The starting design is a nanobody set against gp17, a tail completion protein from Pseudomonadota. All structures here, and the binding changes judged from them, are computed rather than measured.

Target sequence: METALRALLASSPAVSALISDTRLQINWGVHPQGVALPALVLNVISDRDNSLHMQGTGGLWQGRVQIDCYGAVYADALALADAAIALLHGHRAAPFALILMDARRDHHDTGAADRPYRIGLDFIINYRRA

Starting nanobody: DVQLQESGGGSVQAGGSLTLSCTASGLDFRYVFMGWYRQAPGKERELIATITSRRTKYYKDSVQGRFIITRDNTGDNTKSTVTLQMNRLKPEDTAVYYCNTYDSRLVEETWGQGTRVTVSS

Co-folded model of the target and the binder:
Amino acid sequence: METALRALLASSPAVSALISDTRLQINWGVHPQGVALPALVLNVISDRDNSLHMQGTGGLWQGRVQIDCYGAVYADALALADAAIALLHGHRAAPFALILMDARRDHHDTGAADRPYRIGLDFIINYRRA
Amino acid sequence: DVQLQESGGGSVQAGGSLTLSCTASGLDFRYVFMGWYRQAPGKERELIATITSRRTKYYKDSVQGRFIITRDNTGDNTKSTVTLQMNRLKPEDTAVYYCNTYDSRLVEETWGQGTRVTVSS
């Protein structure tokens, strides 16, 4: 799941147009120190085997992933969020059976002038695990 | 068994309005995404609007501002009606419209039979 999802985001023309270096600015876990904005940070919230609901096939899993879209200005975070939603919501290409956005949270009032703007996106990711 | 009943399709002149309705039962709608897809002649089926059980909405750019999705769960979340209000219709909106449910616990989709919408110039 993790490798394929990052690759899907990094290969998107819309995302690549917004991020100067997708190898450094799209990360699982944390945004590395000294790495530029705008950026994506991905976190697995849960991941479970749903094979009991499958007819004749094993290895269907459901992940829940939070994608944080960071920008130095709100417009950059919003552009990344819009690009991620357009790419992922309703996506149906192997290994992904279906990706759906469940929620969006805008965090543009942090009380700190130097804190980046953040838009959090929750995705349900149905995928086949080999 | 999941049951989906669609209604509200038909013919309308450009600039007109139609309301599509889909009544669904047989699931726990606290865990069900509901939405509308459409398929125009010679094109692939496309996702145009979704609504979660928490009423988080998504619209495809081509319909945003013109279409309104809503849902109403009844029977203690054992039934749900999803509605698509389609305003300022264009000939490009001509398609078969499909109600869709995705149960996030069961990892199951169900599709409606489709309802035809024709928008004439």

Residues are numbered sequentially along each chain, not by an antibody scheme. The binder's CDR3 lies across the target's strands, where Tyr102 rests on target Leu98, Leu100 and Asn126. From CDR1, Phe33 covers target Leu100, Asp102 and Ile124. The binder's Leu47, Thr50 and Tyr58 gather around target His89, while its Tyr37 and Glu109 hold target Arg92. Each mutant is made from the best design so far, called the parent.

Relative to the parent, leucine in place of Tyr102 with tryptophan in place of Arg105 makes a far poorer predicted binder. Tyr102 had hydrogen-bonded to target Gln62 and Asn126, and the backbone of Arg105 to target Arg48. The mutant has no reliable placement, and the two edits cannot be judged separately.

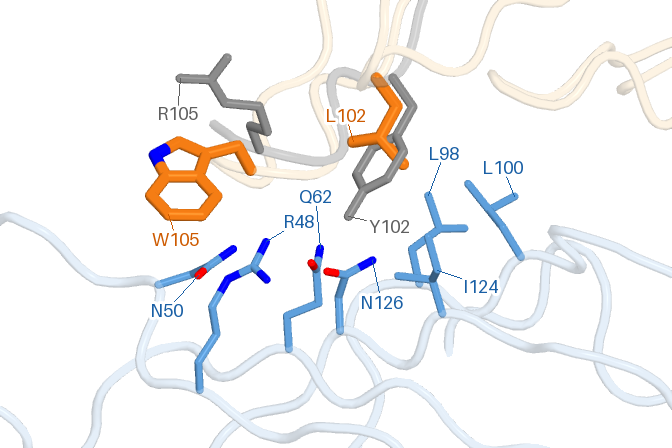
Leucine at 102 and tryptophan at 105 near target Arg48, Gln62 and Leu100, with old side chains gray, new ones orange and target residues blue. The close-ups each come from a single predicted structure, whose polar contacts are dashed; the discussion ignores those that don't recur across predictions.

The mutant with alanine in place of Thr50 is classed as strongly reducing predicted affinity. Threonine both hydrogen-bonds to target His89 and presses against it. Alanine lacks the hydroxyl and some of the bulk, which may be why no dependable pose emerges.

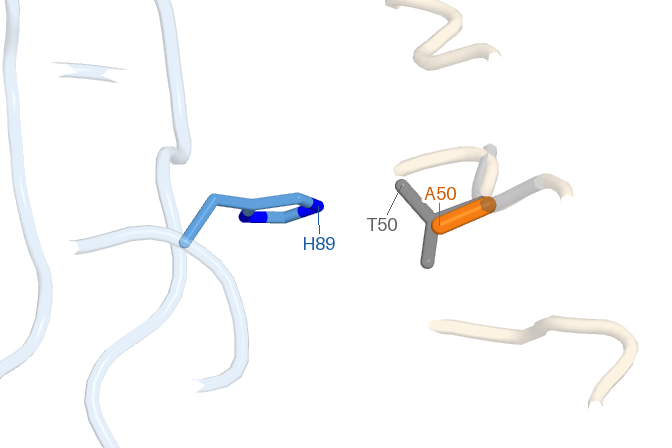
Alanine at 50 beside target His89, overlaid on the parent's pose.

With leucine in place of Thr56, predicted binding improves. Threonine only grazes target Asp102 and Ala103, whereas leucine settles on target Met101 and Ala103. The added nonpolar contact apparently outweighs the loss of packing between binder Thr52 and target Asp102. This mutant becomes the parent.

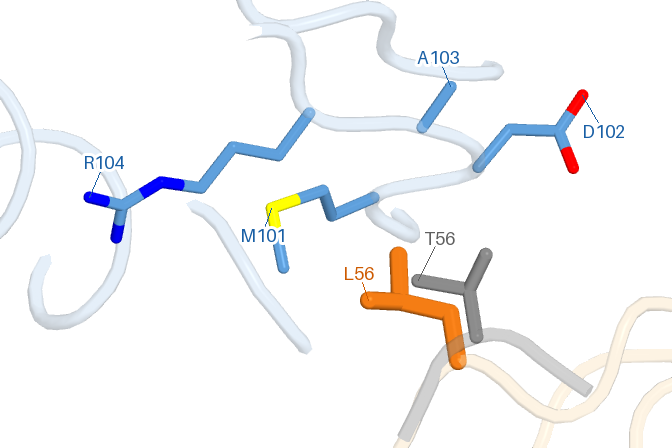
Leucine at 56 with target Met101, Asp102 and Ala103.

In the model, isoleucine in place of Thr52 with alanine in place of Ser104 probably impairs recognition severely. Thr52 had brushed target Met101 and Asp102, and the backbone of Ser104 had bonded to target Gln62. The mutant's position is too uncertain to show which edit is responsible.

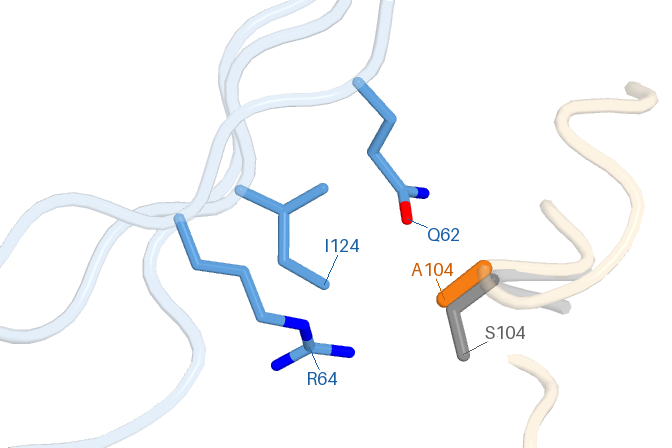
Alanine at 104 near target Gln62, Arg64 and Ile124, overlaid on the parent's pose.

The predicted effect of threonine in place of Ser104 is strongly negative. The backbone bond to target Gln62 survives and contact with target Ile124 is added, but the binder shifts. A branch so close to the backbone may fit poorly here.

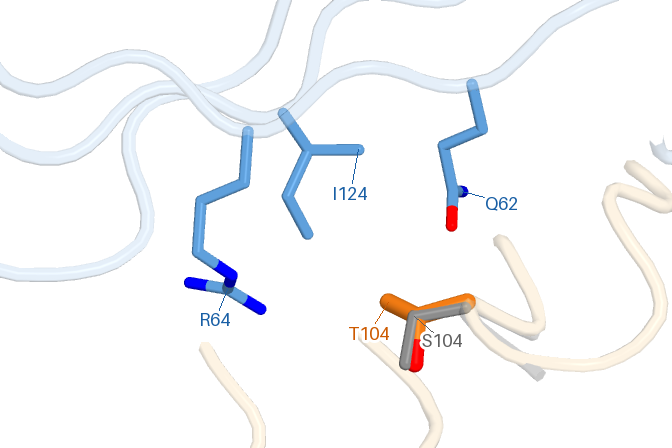
Threonine at 104 with target Gln62, Arg64 and Ile124.

Histidine in place of Tyr102 makes a poorer predicted binder than the parent. It still lies on target Leu98 and Leu100 but loses both hydrogen bonds and its packing on target Asn126, which binder Val107 now touches. A smaller, more polar ring plausibly suits the two leucines less well.

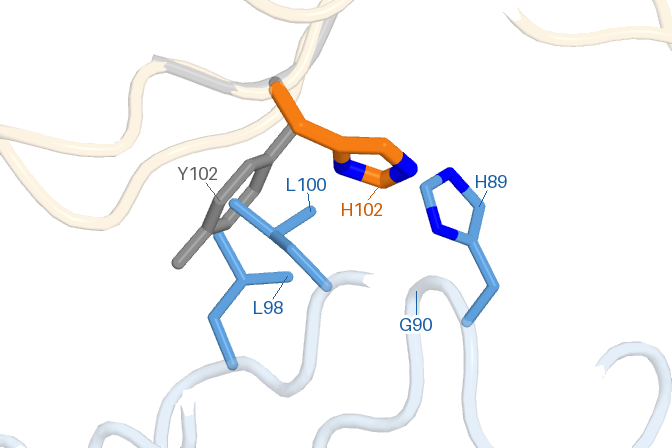
Histidine at 102 near target Leu98 and Leu100, with the parent overlaid on the mutant's pose.

Phenylalanine in place of Tyr102, together with leucine in place of Arg105, is classed as enhancing predicted affinity. Phenylalanine keeps the packing on target Leu98, Leu100 and Asn126 without tyrosine's hydrogen bonds, suggesting that the ring matters more than the hydroxyl. Leu105 loses the backbone bond to target Arg48 and only skims that residue and target Asn50. Neither edit can claim the gain alone, and both pass into the new parent.

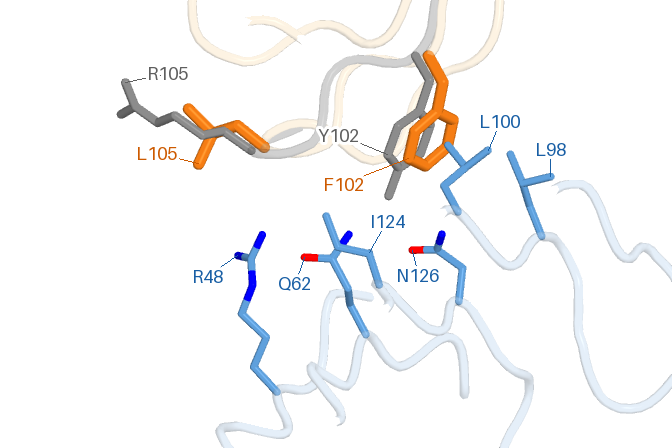
Phenylalanine at 102 and leucine at 105 with target Arg48, Leu98, Leu100 and Asn126.

With methionine in place of Ser104, predicted binding holds steady. The backbone now bonds to target Arg48 as well as Gln62, and the side chain reaches target Ile124. An unbranched chain seems to fit, but the extra contacts bring no clear benefit, so serine stays.

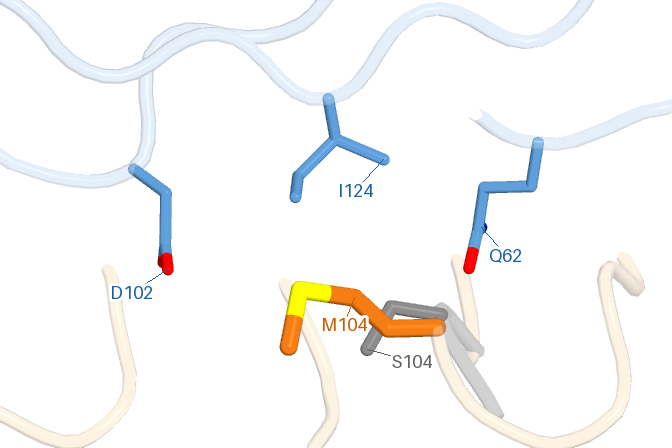
Methionine at 104 with target Gln62, Asp102 and Ile124.

According to the model, threonine in place of Leu106 with leucine in place of Val107 probably damages recognition badly. Position 106 has no lasting target contact before or after. Leu107 keeps valine's contacts with target Asn50 and Leu60 and adds target Gln62. These contacts do not explain the loss.

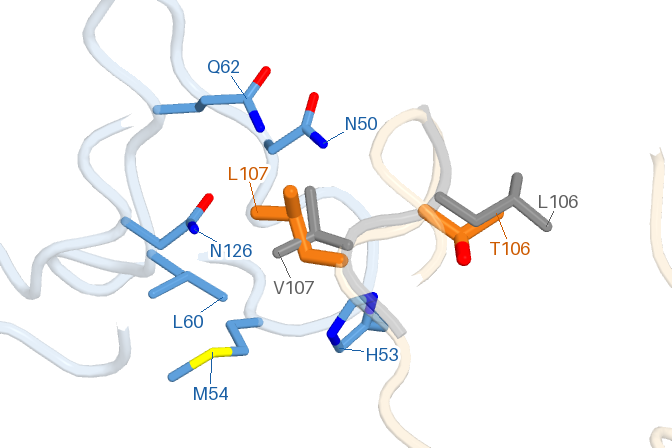
Threonine at 106 and leucine at 107 near target Asn50, Leu60 and Gln62.

The computed effect of asparagine in place of Thr50 is negative. The hydrogen bond to target His89 remains, but the packing against it disappears, and new contacts from binder Thr52, Ser53 and Arg54 to target Asp102 do not compensate. Taken with the alanine result, this suggests that the site needs both threonine's polarity and its shape.

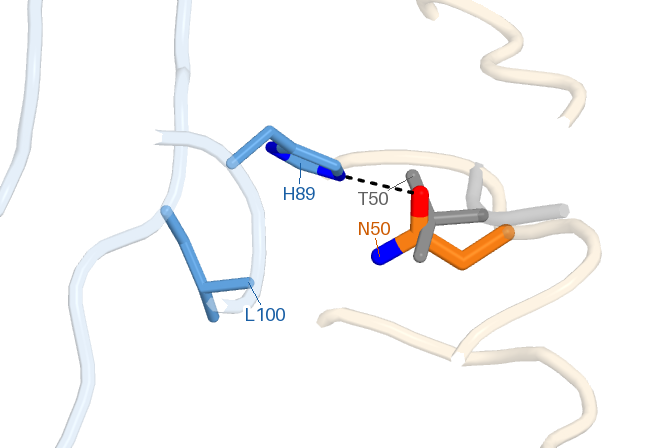
Asparagine at 50 with target His89 and Leu100.

Leucine in place of Phe102 makes a much poorer predicted binder than the parent. The ring had spanned target Leu98, Leu100 and Asn126, and without it the model finds no convincing arrangement. Since this edit stands alone, it suggests that hydrophobicity is not enough and that a broad, flat ring is needed.

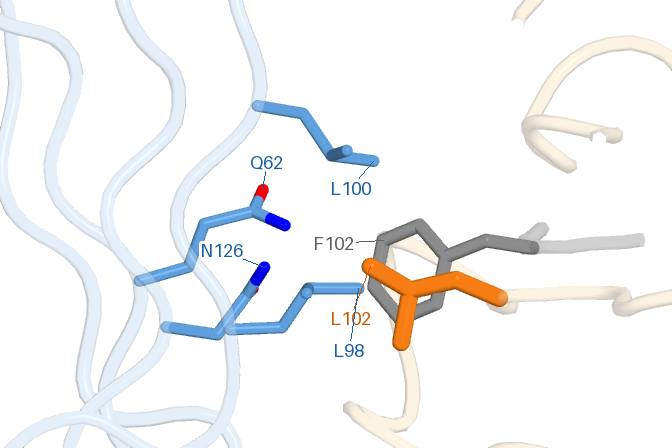
Leucine at 102 near target Leu98, Leu100 and Asn126.

Methionine in place of Tyr58 is classed as reducing predicted affinity. Like tyrosine, it touches target Ile85 and His89. It also reaches target Met101, but binder Leu56 loses that contact. A flexible chain may support the helix less well than a rigid ring does.

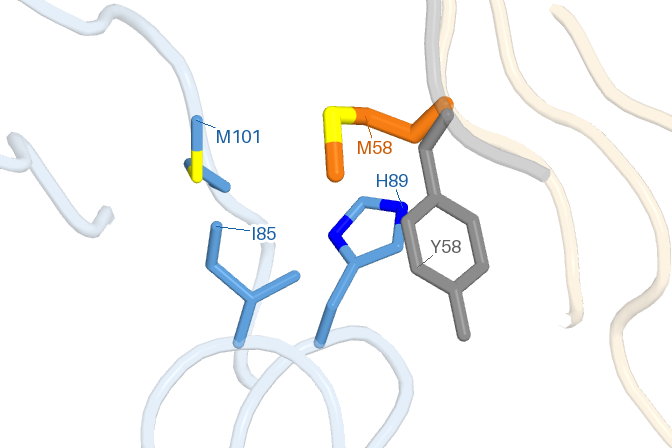
Methionine at 58 with target Ile85, His89 and Met101.

With lysine in place of Ser104, modelled binding improves. Lysine keeps the backbone bond to target Gln62, adds one to target Arg48 and forms a salt bridge with target Asp102, despite the like charge of target Arg64 nearby. Methionine made the same backbone bonds without a gain, so the salt bridge is the likely cause. This mutant becomes the parent.

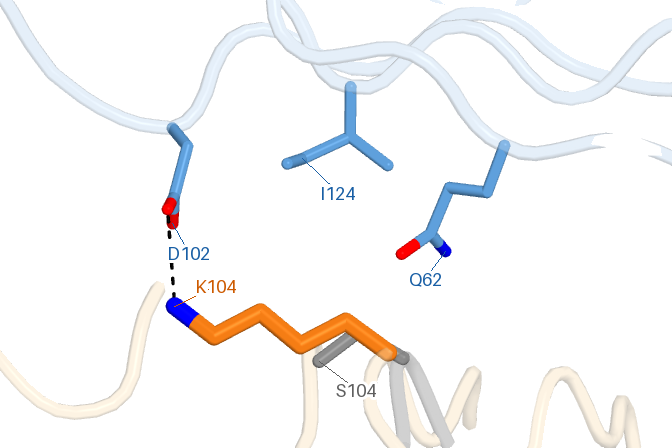
Lysine at 104 with target Gln62, Asp102 and Ile124.

In the model, glycine in place of Arg55 with isoleucine in place of Val107 probably leaves recognition intact. Position 55 has no persistent target contact in either form. Valine touches target Asn50 in this parent, and isoleucine adds target Leu60 and Gln62 to no evident advantage. Neither edit is kept.

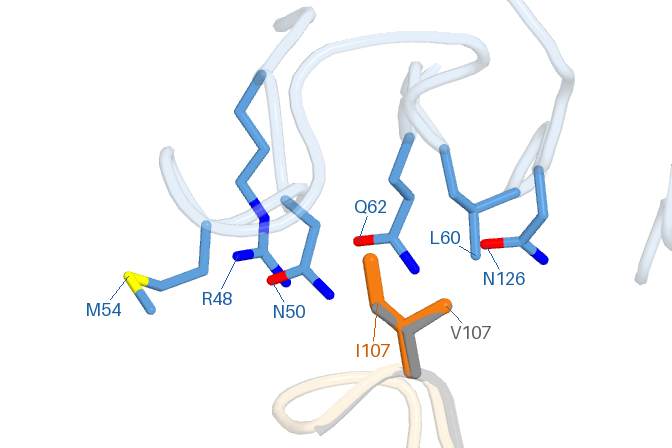
Isoleucine at 107 with target Asn50, Leu60 and Gln62.

The predicted effect of serine in place of Val107 is neutral. Serine stays against target Asn50 and hydrogen-bonds to it and to target Gln62. Polar contacts can apparently substitute for a nonpolar side chain here, but the parent is retained.

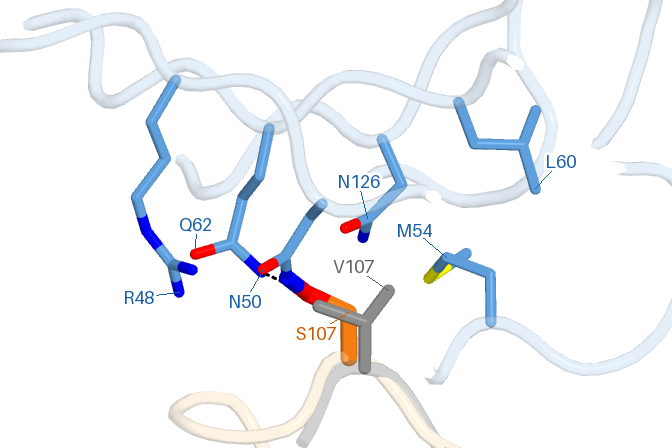
Serine at 107 with target Asn50, Leu60 and Gln62.

The best design overall carries Leu56, Phe102, Lys104 and Leu105. It is predicted to bind far better than the start, with a confidently modelled interface in which the backbone of Leu105 bonds to target Arg48.

Final sequence: DVQLQESGGGSVQAGGSLTLSCTASGLDFRYVFMGWYRQAPGKERELIATITSRRLKYYKDSVQGRFIITRDNTGDNTKSTVTLQMNRLKPEDTAVYYCNTFDKLLVEETWGQGTRVTVSS

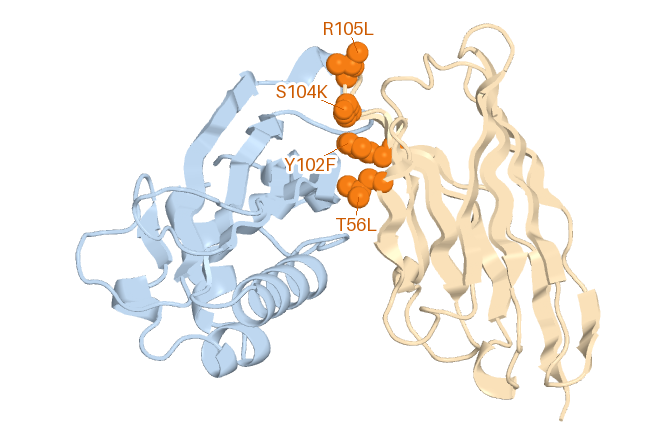
The final complex, with the target pale blue, the binder pale orange and side chains that differ from the start as orange spheres.

Against this target, the predictions favor a large aromatic ring at binder position 102, over target Leu98, Leu100 and Asn126, with no hydroxyl required. They favor threonine at 50 and tyrosine at 58 around target His89, leucine at 56 against target Met101 and Ala103, and a long, positive side chain at 104 that reaches target Asp102. Phe33 on the target's strands and Tyr37 and Glu109 at target Arg92 persist, though none was varied. Position 107 accepts valine or serine. The predictions disfavor leucine or histidine at 102, alanine or asparagine at 50, methionine at 58 and threonine at 104, and they do not reward extra contacts for their own sake.